# A nanobody against a cellulose-binding domain: the interface, residue by residue

The target is the cellulose-binding domain-containing protein from Actinoplanes sp. KI2.

Target sequence, numbered along the chain shown: DVFFDDGDVPPTSCRVTYRVNTVAAAGGFGVTMSITNTGSTPIPAWKLRFVFANGQRITDFWGSIVAQDGARVTMTNAPWNAAIGPGQTLSSIGFNAARSGRNKRPAAFSVNTTACRAGKRSDEGS

Starting nanobody, also numbered straight along its chain rather than by an antibody scheme: DVQLVESGGGVVQPGGSLRLSCVASGYTVSDYINGWYRQAPGKEREKVAHIDKYGFTYYADSAKGRFTISRDESKNTVYLQMNSLRPEDTAAYYCRAFTPLGADDYWGQGTLVTVSS

The predicted pose of the binder on its target:
């Protein structure tokens, strides 16, 4: 479950949920997300990274600063939600995005340098 | 009733400044994420800036260093100070208040900004 290893940093255990919400208009969708620290050490600040599969484009966001370069997305913590203690779940982050067809979920998520498990979906976005 | 009323738009020469105001009623601005969005003719609406309930701000690349979002809780008002205006800033500007989970999402009617010589 480690996608990146620089040899000196132990993996941070984490789980990311990615729940798609159906929106009524304009070929868009919304995503609510959470990050769970499943490890034994605190995450003092986080960058969440993933890659869109189908050309989705983020149009709005909350709970983080979002940068998107092509399919690559980096979500960076706000000052008020940087720390995630062991066993804690950060919620109230997410975004709206546009799509032009298929809307596959990202295949993988990372927090800082650690690959995360994909969390179970709680809602199909109806 | 919830209402967001923008003002402060107008015509200005390149390099000039404008301050947009968004007066809110029916809710307290500090309970929401407040943002400014713009839409130029023939283009999709885009986010310019937002300020969250803790005061943390975000700016689109096109706005960084030139625009400042702020709020005044005593007047229940959100501002966008726009400096060093360029012709490509010409657009209708809309204020927005929304919650992170999307239960509330309110928009103003817009105020027009025209930057031309």
């Amino acid at each position: 479950d480690v996608f990146f290893d620089d040899g000196d940093v132990p993996p941070t255990s984490c789980r990311v949920t990615y729940r798609v919400n159906t929106v009524a208009a304009a070929g868009g969708f919304g995503v609510t997300m959470s990050i769970t620290n499943t490890g034994s050490t605190p995450i003092p600040a986080w960058k969440l990274r993933f890659v869109f599969a189908n050309g989705q484009r983020i149009t709005d966001f909350w709970g983080s600063i979002v940068a998107q370069d092509g399919a690559r997305v980096t979500m960076t913590n706000a000052p008020w939600n940087a720390a995630i203690g062991p066993g804690q779940t950060l919620s109230s982050i997410g975004f709206n995005a546009a799509r032009s067809g298929r809307n596959k979920r990202p295949a993988a998520f990372s927090v800082n340098t650690t690959a995360c498990r994909a969390g179970k979906r709680s809602d199909e976005g109806s | 009733d919830v209402q967001l009323v923008e003002s402060g738009g107008g015509v200005v020469q390149p390099g000039g400044s404008l301050r947009l105001s968004c007066v809110a009623s029916g809710y307290t601005v500090s309970d929401y994420i407040n943002g400014w969005y713009r839409q130029a003719p023939g283009k999709e609406r885009e986010k310019v800036a937002h300020i969250d309930k803790y005061g943390f701000t975000y700016y689109a690349d096109s706005a960084k260093g030139r625009f400042t979002i702020s709020r005044d809780e005593s007047k229940n008002t959100v501002y966008l100070q726009m400096n060093s205006l360029r012709p490509e800033d010409t657009a209708a500007y809309y204020c927005r208040a929304f919650t992170p989970l999307g239960a509330d999402d309110y928009w103003g009617q817009g105020t027009l900004v025209t930057v031309s010589s």

The structures are computed models, and every verdict on binding comes from a score predicted for the interface, not from a measurement.

## CDR3 against W62: position 100

Trial 1 is P100T. The template, meaning the best design so far, is here the starting nanobody. Its P100 sits in CDR3 and rests against the target's W62, a large aromatic residue on a strand. The replacement trades a rigid, greasy ring for a smaller side chain with a hydroxyl.

Judged against the template, the P100T variant's predicted hold on the target is looser, so P100 stays. The model gives no placement of T100 that can be trusted, so its contacts cannot be read. One possible reason is that threonine offers W62 less hydrophobic surface than proline does.

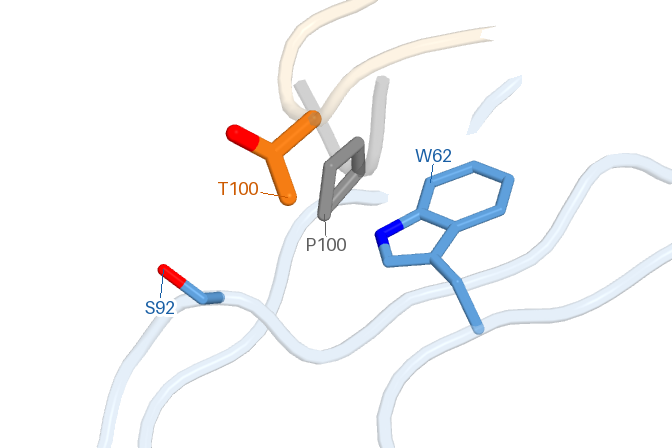
Close-up of P100T laid onto the earlier design's pose, with the old side chain in gray, the new one in orange and the target's W62 and S92 in blue. In every panel, a dashed line is a polar contact in that particular model; the text counts only contacts that most of the models share.

## CDR2 against the hydrophobic patch: positions 58 and 54

Trial 2 is Y58R. In the template, the binder's Y58 lies in CDR2 and packs against the target's F61 and I65, both strand residues. The replacement puts a long, positively charged side chain where an aromatic ring was.

Introducing Y58R into the binder is predicted to lower its affinity for the target, and the template is unchanged. No reliable pose comes with the variant. A likely reason is that a charge is poorly suited to a hydrophobic surface such as F61 and I65.

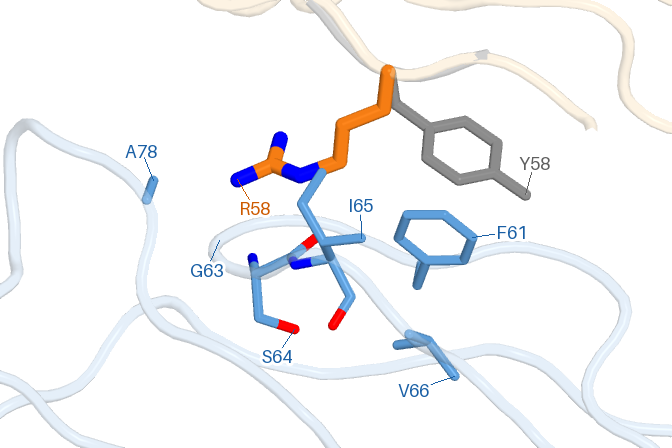
Close-up of Y58R laid onto the earlier design's pose, with the target's F61, G63, S64, I65, V66 and A78.

Trial 3 is Y54R, also in CDR2. The binder's Y54 stacks its bulk against the target's W80, which sits in a loop. Arginine keeps the length but replaces the aromatic ring with a charged group.

So, the Y54R variant versus the template: the variant is predicted to bind weaker, and Y54 is kept. Where R54 would settle is not modelled with any confidence. The loss may reflect the missing contact between two aromatic side chains.

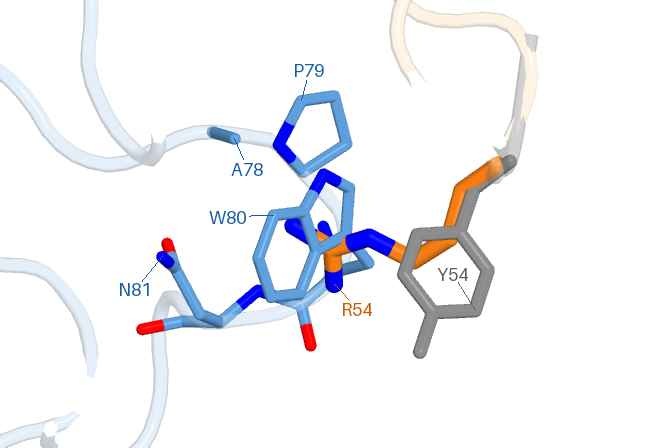
Close-up of Y54R laid onto the earlier design's pose, with the target's A78, P79, W80 and N81.

Trial 4 is Y58E, a return to the residue that packs on the target's F61 and I65. This time the incoming charge is negative and the side chain is shorter than arginine's.

The binder carrying Y58E is predicted to underperform the template in binding the target, so Y58 remains. Once more the pose is too uncertain to yield contacts. Since arginine and glutamate both fare worse here, the trouble is probably charge itself rather than its sign.

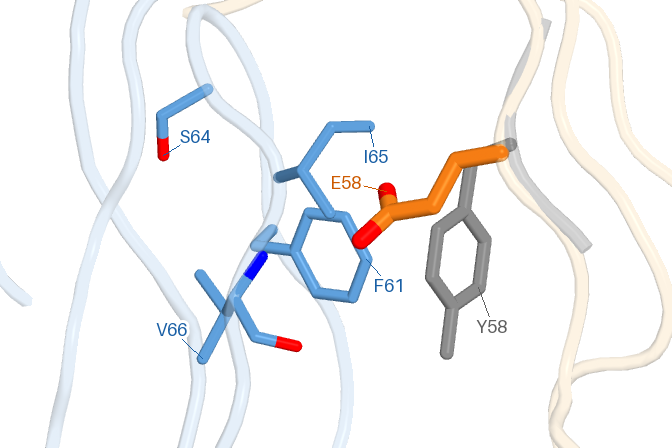
Close-up of Y58E laid onto the earlier design's pose, with the target's F61, S64, I65 and V66.

## CDR1 against W62: position 33

Trial 5 is I33F. The binder's I33, in CDR1, packs on the target's W62. The replacement stays hydrophobic but exchanges a branched aliphatic side chain for a larger aromatic one.

Judged against the template, the I33F variant's predicted hold on the target is neither firmer nor looser, and the template keeps I33. F33 packs on W62 just as I33 did. The simplest inference is that W62 accepts either kind of hydrophobic partner.

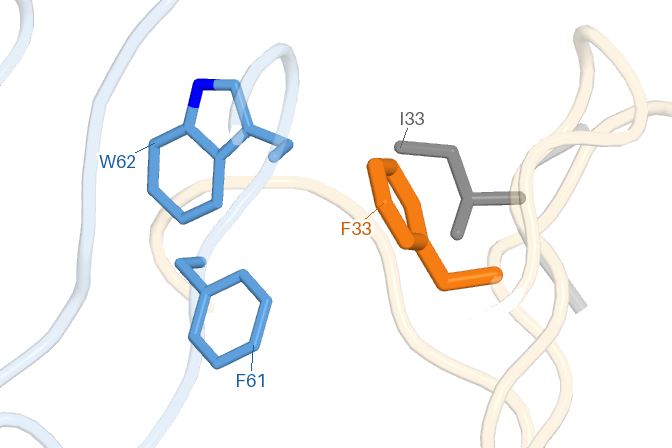
Close-up of I33F, with the target's F61 and W62.

## CDR3 around D60 and the loop tip: positions 96 and 101

Trial 6 is R96K. The binder's R96, at the start of CDR3, forms a salt bridge with the target's D60, an acidic strand residue. Lysine keeps the positive charge on a slimmer side chain.

Introducing R96K into the binder is predicted to raise its affinity for the target, and the variant becomes the new template. K96 makes the same salt bridge with D60. That explains why the change is tolerated, but the contacts do not show why it is an improvement.

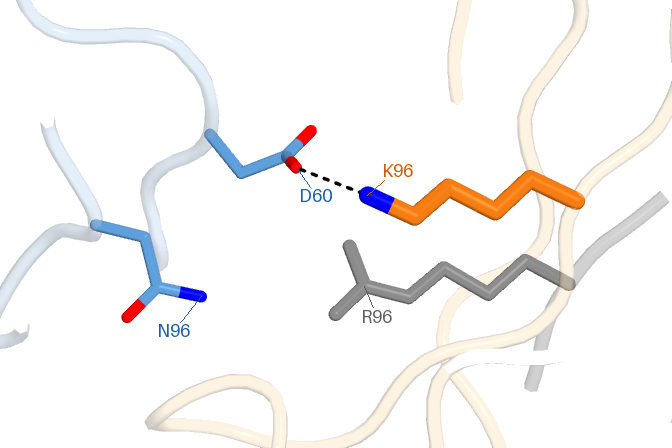
Close-up of R96K, with the target's D60 and N96.

Trial 7 is L101R, made on the template that now carries K96. There the binder's L101, further along CDR3, packs on the target's N21, G30 and W62. The replacement swaps a compact hydrophobic side chain for a long charged one.

So, the L101R variant versus the template: the variant is predicted to bind far weaker, and L101 stays. No dependable pose shows where R101 goes. Burying a charge where leucine packed is a plausible cost.

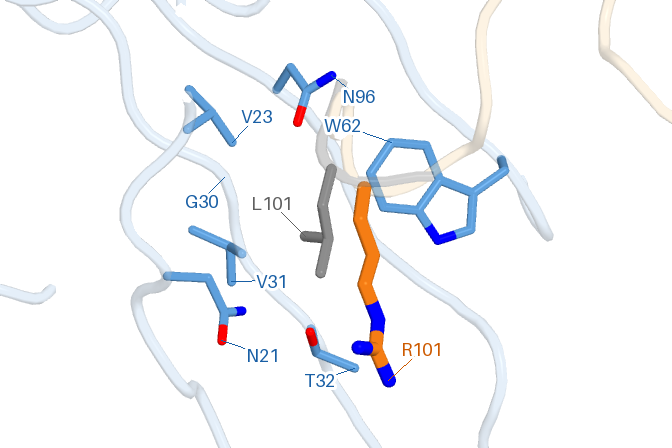
Close-up of L101R laid onto the earlier design's pose, with the target's N21, V23, G30, V31, T32, W62 and N96.

Trial 8 is L101S, at the same spot against N21, G30 and W62. Serine brings no charge, but it is small and polar.

The binder carrying L101S is predicted to underperform the template by a wide margin, so the template stands. The modelled position of S101 is again not trustworthy. Here the likely cost is lost hydrophobic bulk, since serine has little to pack with.

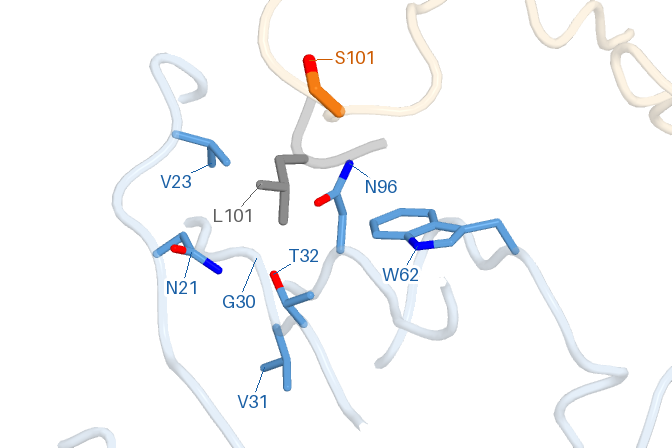
Close-up of L101S laid onto the earlier design's pose, with the target's N21, V23, G30, V31, T32, W62 and N96.

Trial 9 is K96N. The binder's K96 holds the salt bridge to the target's D60, and the replacement is polar but uncharged.

Judged against the template, the K96N variant's predicted hold on the target is looser, and K96 is retained. The binder's new N96 makes no lasting contact with the target. The probable reason is plain: without a positive charge, there can be no salt bridge to D60.

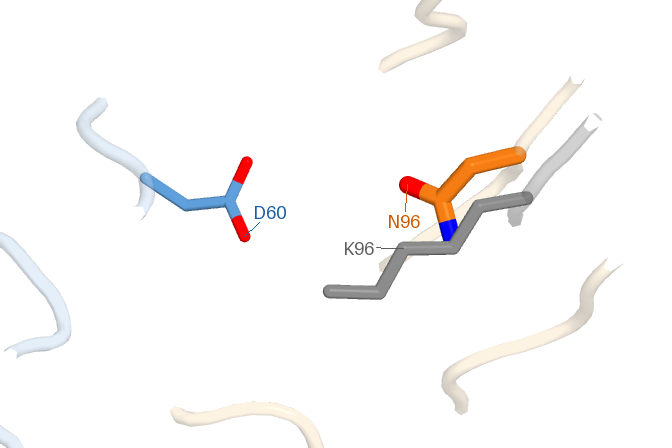
Close-up of K96N, with the target's D60.

Trial 10 is L101P, once more replacing the leucine that packs on the target's N21, G30 and W62. Proline is hydrophobic, unlike arginine and serine, but its ring restrains the backbone.

Introducing L101P into the binder is predicted to lower its affinity for the target greatly, and the template does not change. The pose is uncertain here too. Proline's stiffness may disturb the loop, which would mean that being hydrophobic is not enough at this position.

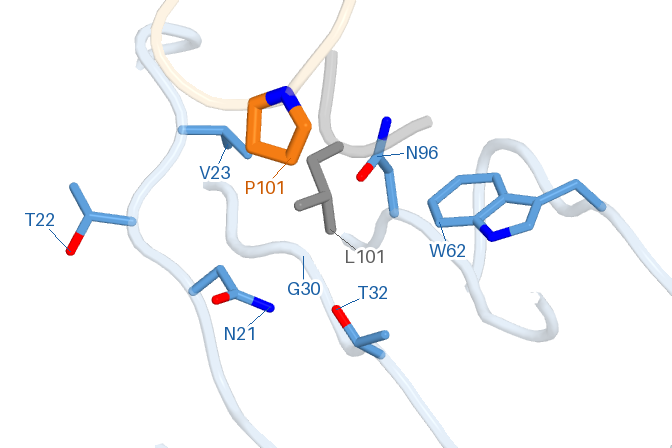
Close-up of L101P laid onto the earlier design's pose, with the target's N21, T22, V23, G30, T32, W62 and N96.

## CDR3 again: positions 100, 98 and 102

Trial 11 is P100T, the replacement from the first trial, now made beside K96 instead of R96. As before, the binder's P100 packs on the target's W62.

So, the P100T variant versus the template: this time the variant is predicted to bind tighter, and it becomes the new template. T100 still packs on W62, while the whole pose shifts. The binder's K47 gains a side-chain hydrogen bond to the backbone of F61 and packs on that residue, and H50 now packs on W62. In exchange, F56 loses P79, and L101 loses its packing on N21 and G30. The gain may come from this resettling rather than from the threonine's own contact, which is of the same kind as the proline's.

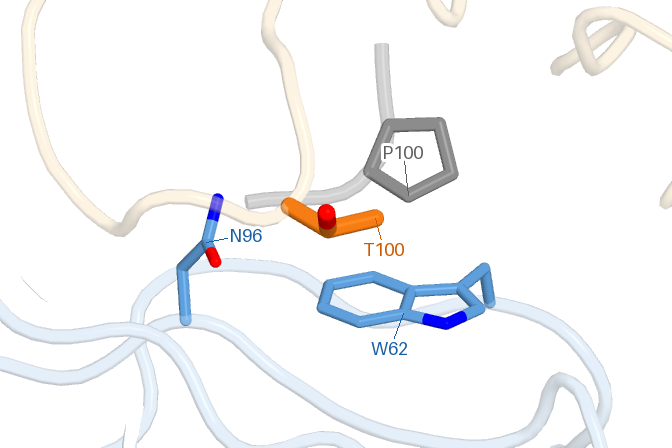
Close-up of P100T, with the target's W62 and N96.

Trial 12 is F98H. The binder's F98, in CDR3, packs against the target's D60. Histidine is also aromatic, but smaller and more polar.

The binder carrying F98H is predicted to underperform the template by a wide margin, and F98 stays. No firm pose is available for H98. The loss suggests that phenylalanine's hydrophobic bulk matters here, although the contacts cannot confirm it.

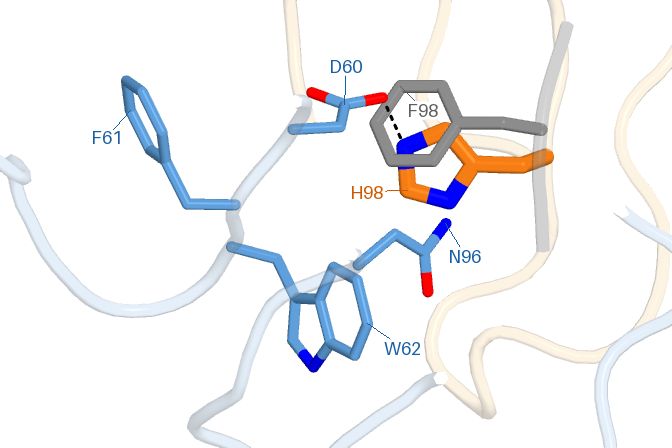
Close-up of F98H, with the target's D60, F61, W62 and N96.

Trial 13 is G102Y. The binder's G102 has no side chain, and its backbone hydrogen-bonds to the target's N96. The replacement adds a large aromatic side chain at this point in CDR3.

Judged against the template, the G102Y variant's predicted hold on the target is far looser, so G102 is kept. Y102 does find partners, with a hydrogen bond to the target's R19 and packing on R19 and T32. The pose shifts, and the binder's E44, Y54 and F56 pick up contacts with R57, W80 and P79. Yet the backbone hydrogen bonds from positions 102 and 99 to N96 are gone, as is H50's packing on W62. A bulky side chain probably cannot fit without pushing the loop off N96, and the new contacts do not appear to make up for it.

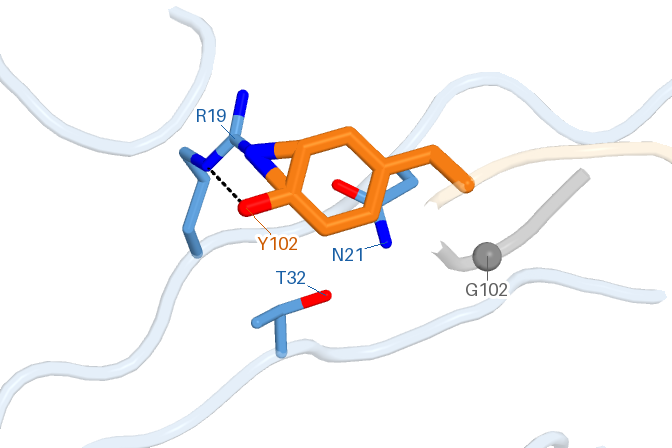
Close-up of G102Y, with the old binder laid onto the new pose and the target's R19, N21 and T32.

## CDR2 again: position 58

Trial 14 is Y58L. The binder's Y58 is still the template's residue against the target's F61 and I65. Leucine is smaller than tyrosine, uncharged, and has no hydroxyl.

Introducing Y58L into the binder is predicted to raise its affinity for the target, and the variant becomes the new template. L58 packs on W62, I65 and A78, keeping I65 but giving up F61. A purely hydrophobic side chain seems to suit this greasy patch, in keeping with the poor showing of both charged residues.

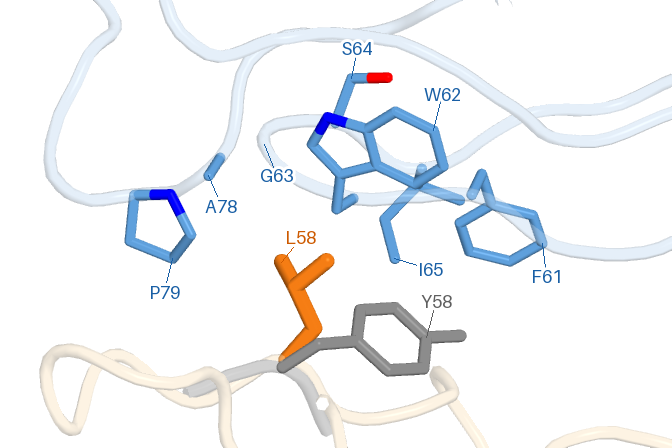
Close-up of Y58L, with the target's F61, W62, G63, S64, I65, A78 and P79.

## The CDR3 tip and CDR1 again: positions 101 and 33

Trial 15 is L101R, tried before on an earlier template. In the present one, the binder's L101 has only slight contact with the target's N21, F29, G30 and N96.

So, the L101R variant versus the template: they are predicted to bind about the same, and L101 is kept. R101 grazes T22, F29, G30 and N96 just as lightly. With so little packing at stake, exchanging leucine for a charged residue probably has little to disrupt.

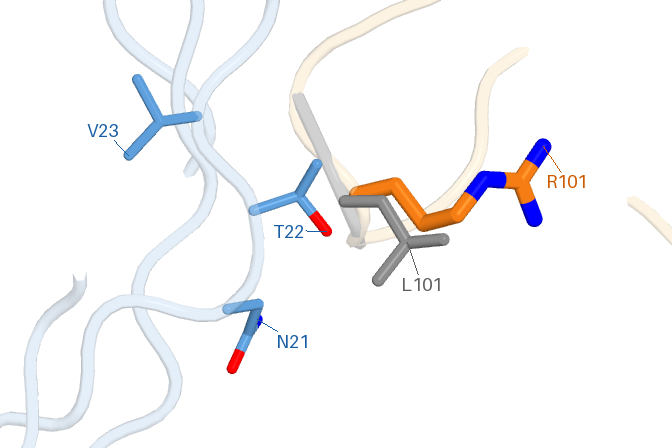
Close-up of L101R, with the target's N21, T22 and V23.

Trial 16 is I33S. The binder's I33 still packs on the target's W62 from CDR1, and serine would put a small polar side chain in its place.

The binder carrying I33S is predicted to underperform the template by a wide margin, so I33 stays. S33 has no reliable modelled position. Since phenylalanine was tolerated here, the likely problem is the loss of hydrophobic surface against W62.

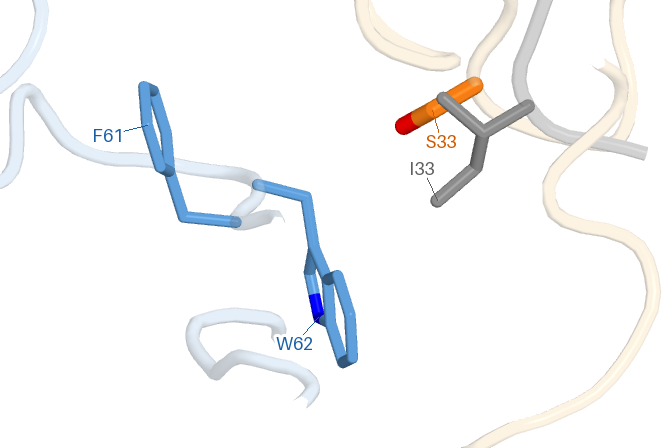
Close-up of I33S, with the target's F61 and W62.

## The resulting design

The best design carries Y58L/R96K/P100T. It is predicted to bind far better than the starting nanobody, with moderate confidence in the modelled interface.

Final sequence: DVQLVESGGGVVQPGGSLRLSCVASGYTVSDYINGWYRQAPGKEREKVAHIDKYGFTLYADSAKGRFTISRDESKNTVYLQMNSLRPEDTAAYYCKAFTTLGADDYWGQGTLVTVSS

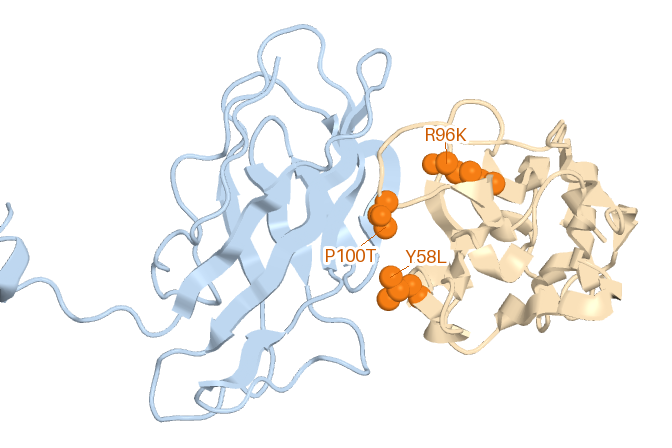
The whole final complex, with the target in pale blue, the binder in pale orange and the side chains that differ from the start as orange spheres.

## What this target wants from a binder

The predictions favor a positive charge facing the target's D60. At position 96, lysine does better than arginine, and neutral asparagine does worse than lysine. K47 also forms a salt bridge with D60 in the final model, though it was never varied.

Around W62, I65 and A78, they favor hydrophobic side chains. Position 33 accepts isoleucine or phenylalanine but not serine, while position 58 prefers leucine to tyrosine and tolerates neither charge tried. F98 is best left alone on the evidence of one replacement. Y54R also fared worse, but only on the starting design, and Y54 is not among the final model's main contacts.

G102 is best kept small, so that the backbone of CDR3 can stay bonded to the target's N96. Positions 100 and 101 carry a caution: the same replacement can fare differently as the template changes. Threonine at 100 is favored beside K96 but not beside R96. Arginine at 101 is costly where leucine packs closely, and neutral once that packing has loosened. A replacement that fails on one template may therefore merit another look after the pose has moved.